Designing a minibinder against a Pseudonocardiaceae monooxygenase

Our target is an antibiotic biosynthesis monooxygenase from Pseudonocardiaceae.

Target sequence: MVATGGLAGWATVRRPRTTAWKAAAVLLIARFTVTEPEPFTTRAHRALELLLAQRGCLRGLLVRSTESAETWVLTVEFASVSAYRKSMSPFEVREHVIPFLAEADAAETAAYEIVLEADPATVRRHTSLLAADAATVRLGEAGGPAEPR

Starting binder: MKYYVYPYGYYPNQTPYVDPSPAKLTEEEILKLIDADEEEAKKIREEIAKKRGLELVSVKIKYIAGYRVIVTTFYPEIDGKGVYFNVYLLVEQ

The structures and effects described here are model predictions, and none has been tested by experiment.

1. We begin with Y63->H and L90->D. The binder's Y63, on strand 2, pairs its backbone with target T109, while its L90, on strand 4, rests against target R94 and I98. Predicted binding is far weaker, and the binder has no reliable placement. Burying a carboxylate beside I98 could be costly, but we cannot separate the two changes.

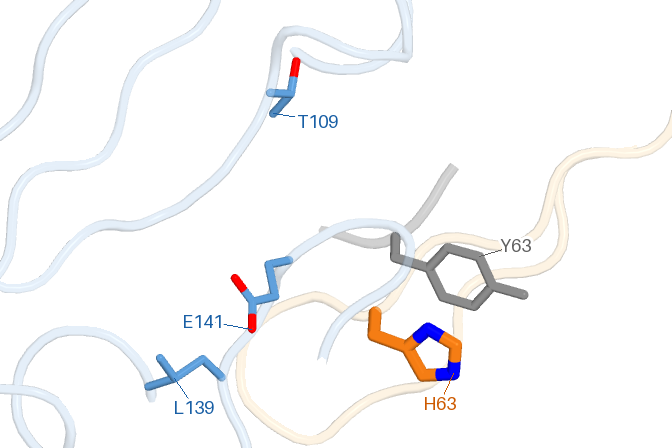
Y63->H near target T109, L139 and E141, with the old side chain gray, the new one orange and the target's residues blue. The close-ups each come from a single predicted structure, whose polar contacts are dashed; some don't hold up in repeat predictions, and the text doesn't count them.

2. Next is A65->R, at a small loop residue that touches target M88. The calculation strongly disfavors it and finds no convincing bound arrangement. This spot probably cannot accommodate a long, charged side chain.

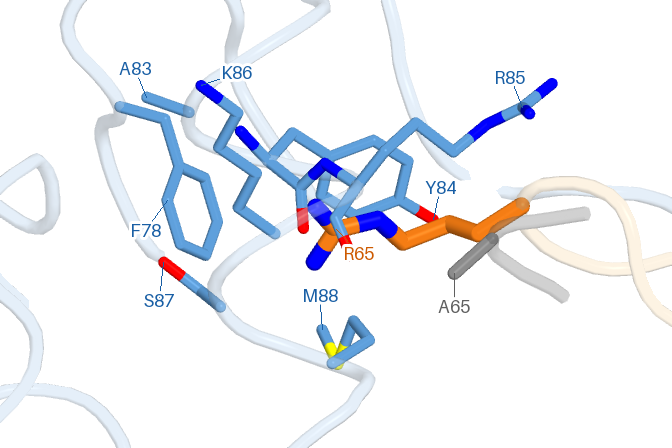
A65->R, laid onto the parent's pose, near target Y84, R85 and M88.

3. This candidate combines Y63->F, at the backbone pairing with target T109, and L90->R, at the contact with target R94 and I98. The modelled interaction gets much weaker, leaving the pose uncertain. An arginine facing R94 may be repelled, though losing the tyrosine hydroxyl could also matter.

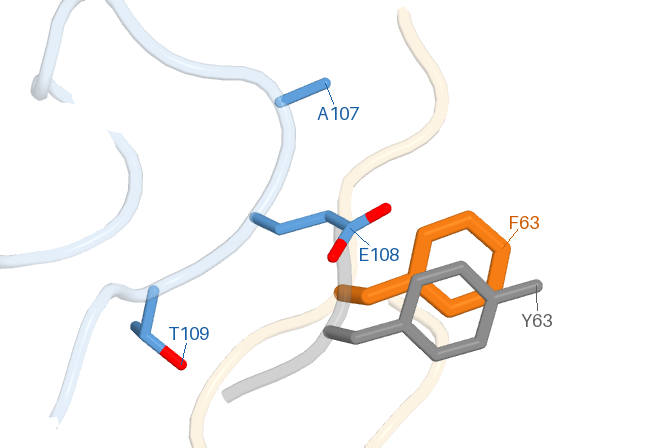
Y63->F beside target A107, E108 and T109.

4. Now consider Y6->F on strand 1. The tyrosine lies against target F91, R94 and E95 and hydrogen-bonds to R94. Predicted affinity is about the same, so the starting design remains the parent. Phenylalanine keeps those neighbors without the hydrogen bond, suggesting that the hydroxyl is dispensable.

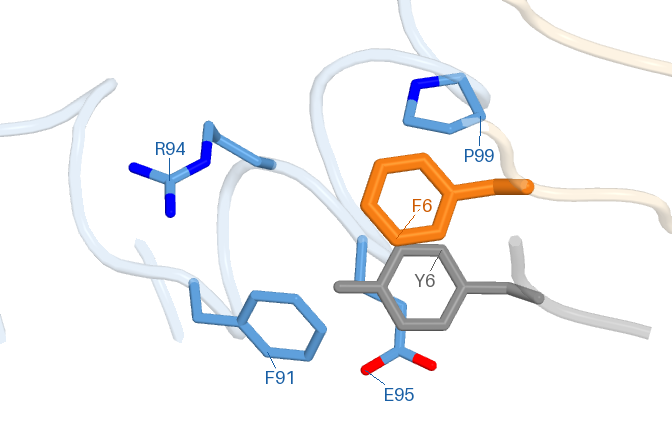
Y6->F among target F91, R94, E95 and P99.

5. N13->K alters a loop residue with no lasting target contact, and Y63->A removes the ring from the residue paired with target T109. Predicted binding is essentially unchanged, and neither change is kept. The pose shifts: binder K13 grazes target E36, while binder A63 touches target E108 and pairs its backbone with A107 and T109. That pairing apparently needs no aromatic side chain.

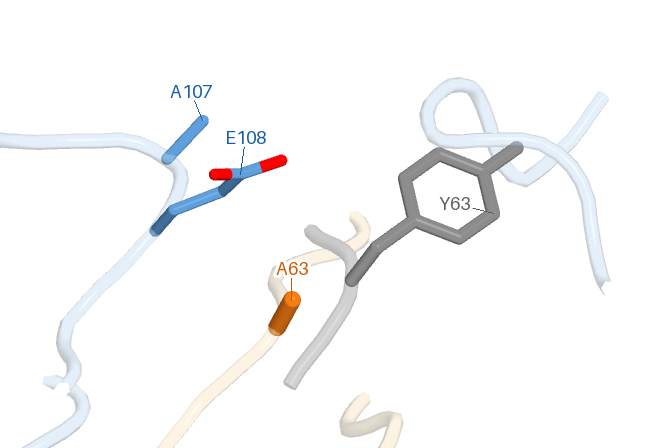
Y63->A near target A107 and E108, with the parent laid onto the new pose.

6. Y8->K replaces a strand 1 tyrosine that has no steady partner on the target. The change is predicted to boost binding, and this candidate becomes the parent. The lysine has no steady partner either, so its contacts do not explain the gain.

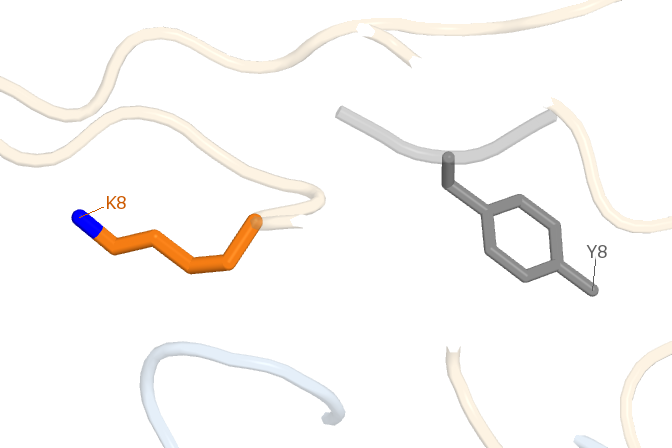
Y8->K, with the parent laid onto the new pose and no target residue close enough to draw.

7. Y6->F returns, together with Y67->E on strand 3. In this parent, Y6 touches target R94 and E95 and hydrogen-bonds to R94; Y67 meets target M88, R94 and I98 and hydrogen-bonds to the M88 backbone. Predicted affinity is higher, and both changes carry forward. Binder F6 lies against target F91, R94 and E95, binder E67 forms a salt bridge with R94, and binder K8 now reaches target E95 and P99. The charge pairing may help, but Y67->E is not tested alone.

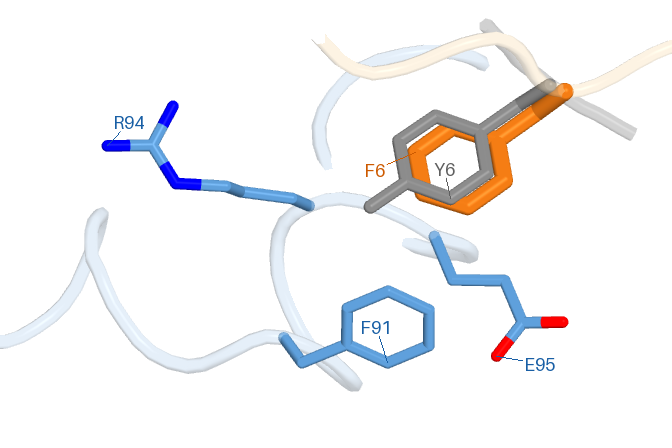
Y6->F with target F91, R94 and E95.

8. Here we have Y63->H and V69->M. The parent's Y63 pairs with the backbone of target A107 and T109 and touches E108; its V69, on strand 3, only brushes target I98. The pair is predicted to diminish binding sharply, and no dependable pose emerges. Methionine might crowd the target helix, or histidine might unsettle the strand pairing.

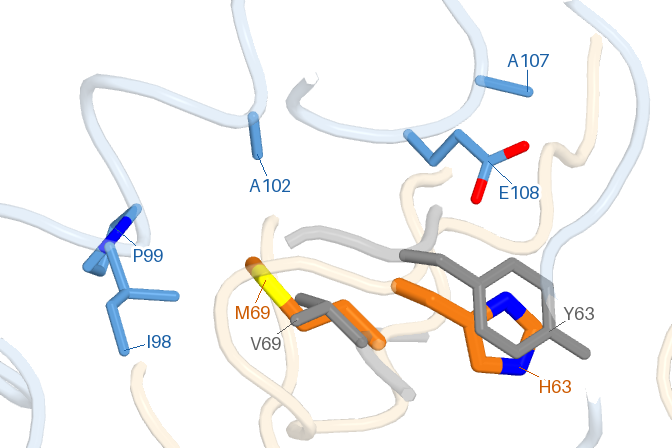
Y63->H and V69->M near target I98, P99, A102, A107 and E108.

9. This candidate makes Q14->G, E67->Y and P76->K. The binder's loop residue Q14 touches target E36 and P39 and hydrogen-bonds to R43. Its E67 holds the salt bridge to target R94, and its P76, on strand 3, makes no regular contact. The modelled interaction gets stronger, giving us a new parent. Binder G14 just skims P39, the restored Y67 leans on R94, and K76 finds no steady partner. Meanwhile, binder Y10, N13 and I64 gain contacts with target R43, E36 and T109, respectively. Glycine may let the loop settle, and removing proline may regularize the strand, but no single change can take the credit.

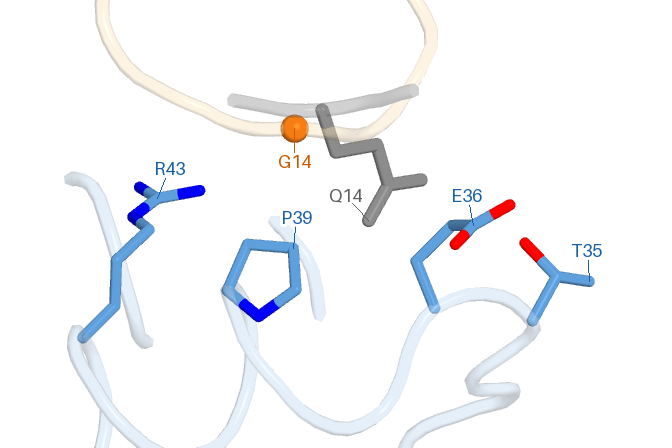
Q14->G near target T35, E36, P39 and R43.

10. N13->R changes the loop asparagine that now sits against target E36. Predicted binding is weaker, so the parent stays. Despite its complementary charge, the arginine only grazes target E36 and P39, and binder I64 loses touch with target T109. The shorter asparagine seems to fit this loop better.

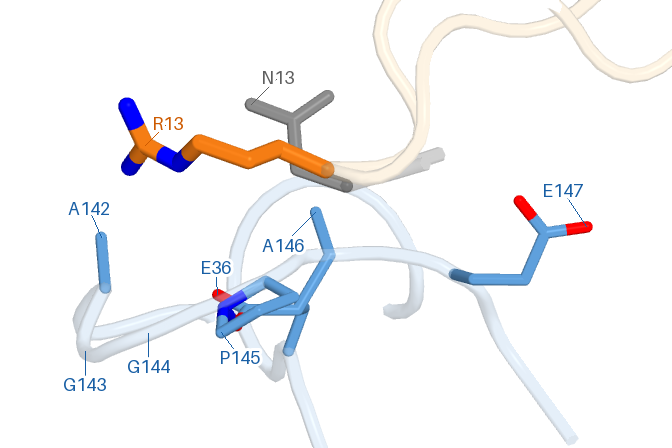
N13->R near target E36 and A142 through E147, with the parent laid onto the new pose.

11. Next come K8->Y, R45->M and K76->A. The binder's K8 hydrogen-bonds to the backbone of target E95 and lies along P99; its R45, in helix 2, and K76 have no consistent target contacts. The calculation disfavors this set. Binder Y8 keeps the hydrogen bond but loses P99, and binder Y10 and N13 lose their packing against target R43 and E36. This fits the earlier preference for lysine at position 8, although the other changes may contribute.

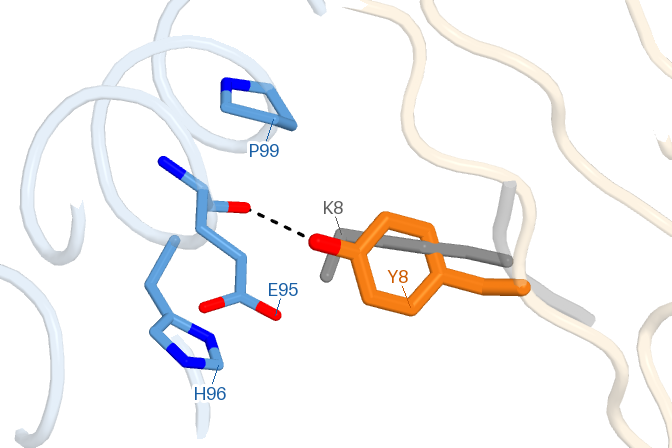
K8->Y beside target E95, H96 and P99.

12. I64->L and L90->I each swap a side chain for its isomer. Binder I64, on strand 2, nestles among target I98, L101, A102 and T109, while binder L90 covers target R94 and I98. Predicted affinity is lower. Of those partners, L64 keeps only L101 and I90 only I98, and binder Y63 loses its backbone pairing with the target. Since hydrophobicity hardly changes, side-chain shape probably matters at one or both sites.

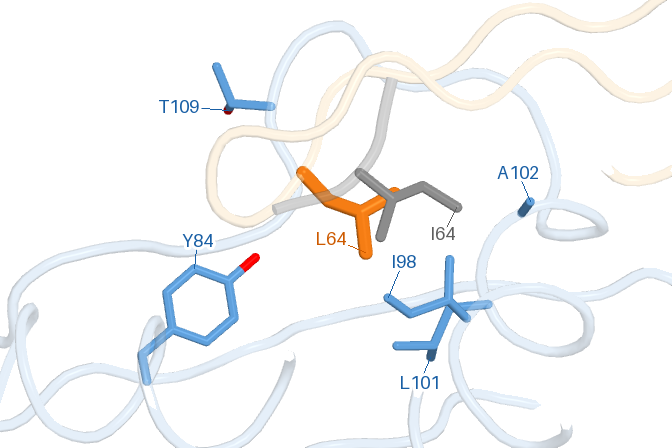
I64->L among target Y84, I98, L101, A102 and T109.

13. Now take F6->M with Y67->F. Both of the parent's rings touch target R94, and its F6 also meets target F91 and E95. The modelled interaction gets far weaker. Binder M6 touches target E95 and P99, and binder F67 moves to target I98. Neither reaches R94 any longer, which may account for the loss, though we cannot apportion it between them.

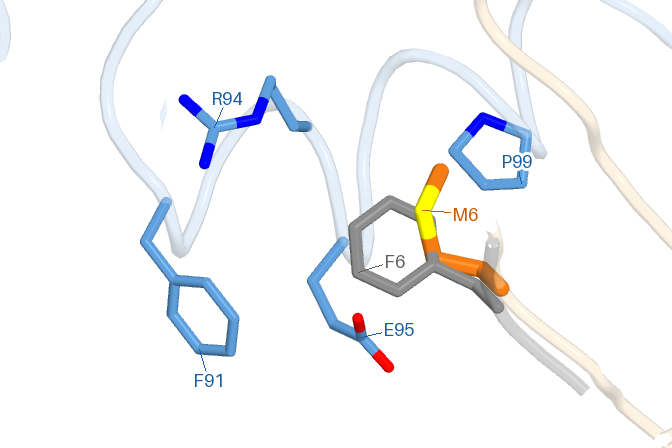
F6->M near target F91, R94, E95 and P99.

14. F6->R replaces the ring against target F91, R94 and E95, and I64->F enlarges the residue among target I98, L101, A102 and T109. This candidate is strongly disfavored by the calculation. Binder R6 trades the ring's packing for a salt bridge with E95. Binder F64 keeps the same neighbors, but binder K62 loses its contacts with target A106 and A107. The salt bridge apparently cannot offset the missing ring, the extra bulk, or both.

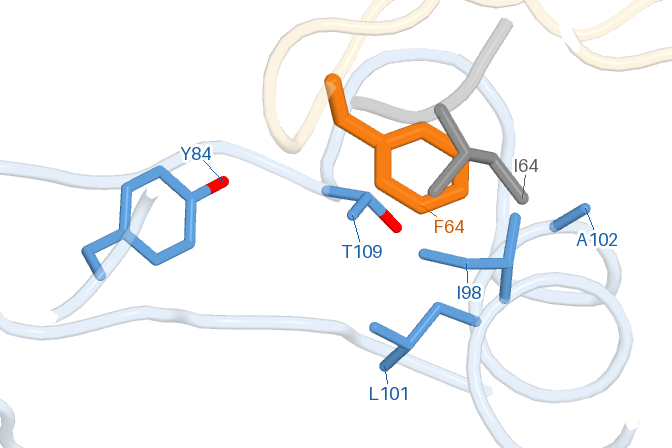
I64->F with target Y84, I98, L101, A102 and T109.

15. F6->Q and Y10->F both fall on strand 1, where F6 meets target F91, R94 and E95, and Y10 touches and hydrogen-bonds to target R43. Predicted binding is much weaker. Binder Q6 hydrogen-bonds to the R94 backbone and touches E95 but misses F91, while binder F10 has no lasting contact. Losing either the ring at position 6 or the hydroxyl at position 10 could be responsible.

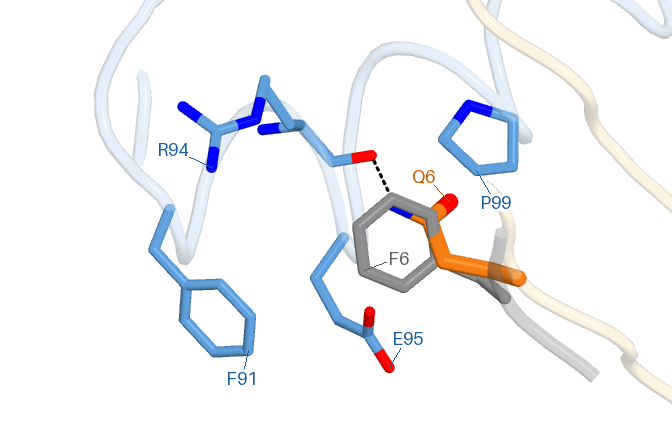
F6->Q beside target F91, R94, E95 and P99.

The best design overall is candidate 9, which differs from the start by Y6->F, Y8->K, Q14->G and P76->K. Its predicted binding is far stronger than the starting binder's, and its interface is modelled with confidence.

Final binder: MKYYVFPKGYYPNGTPYVDPSPAKLTEEEILKLIDADEEEAKKIREEIAKKRGLELVSVKIKYIAGYRVIVTTFYKEIDGKGVYFNVYLLVEQ

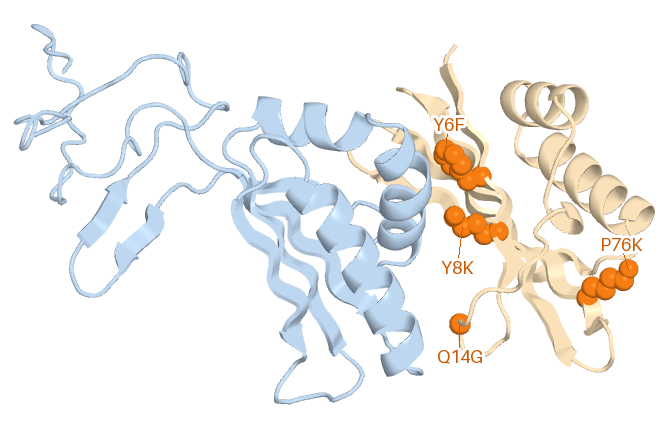
The whole final complex, with the target pale blue, the binder pale orange and the side chains that differ from the start as orange spheres.

So what does this target want? Around its F91, R94, E95 and I98, the predictions favor broad packing, supplied by binder Y4, F6, Y67 and L90. Position 6 appears to want a ring, with or without a hydroxyl, while position 67 also accommodates a glutamate paired with target R94. Lysine is favored over tyrosine at binder position 8, where it ends up against target E95 and P99.

Further along, the favored design sets its I64 among target I98, L101, A102 and T109, keeps a small A65 against target Y84 and M88, and pairs the backbone of position 63 with target A107 and T109. Binder K62 adds hydrogen bonds to the backbone of target A104 and A106, and binder Y88 to target E103. Binder Y10, N13 and T15 extend the interface to target R43, E36 and P39.

The predictions argue directly against arginine at binder positions 65 and 13. They also disfavor candidates with a charge at 90, histidine at 63, methionine at 69, leucine or phenylalanine at 64, no hydroxyl at 10 or no ring at 6, although each of those warnings comes from changes made in combination.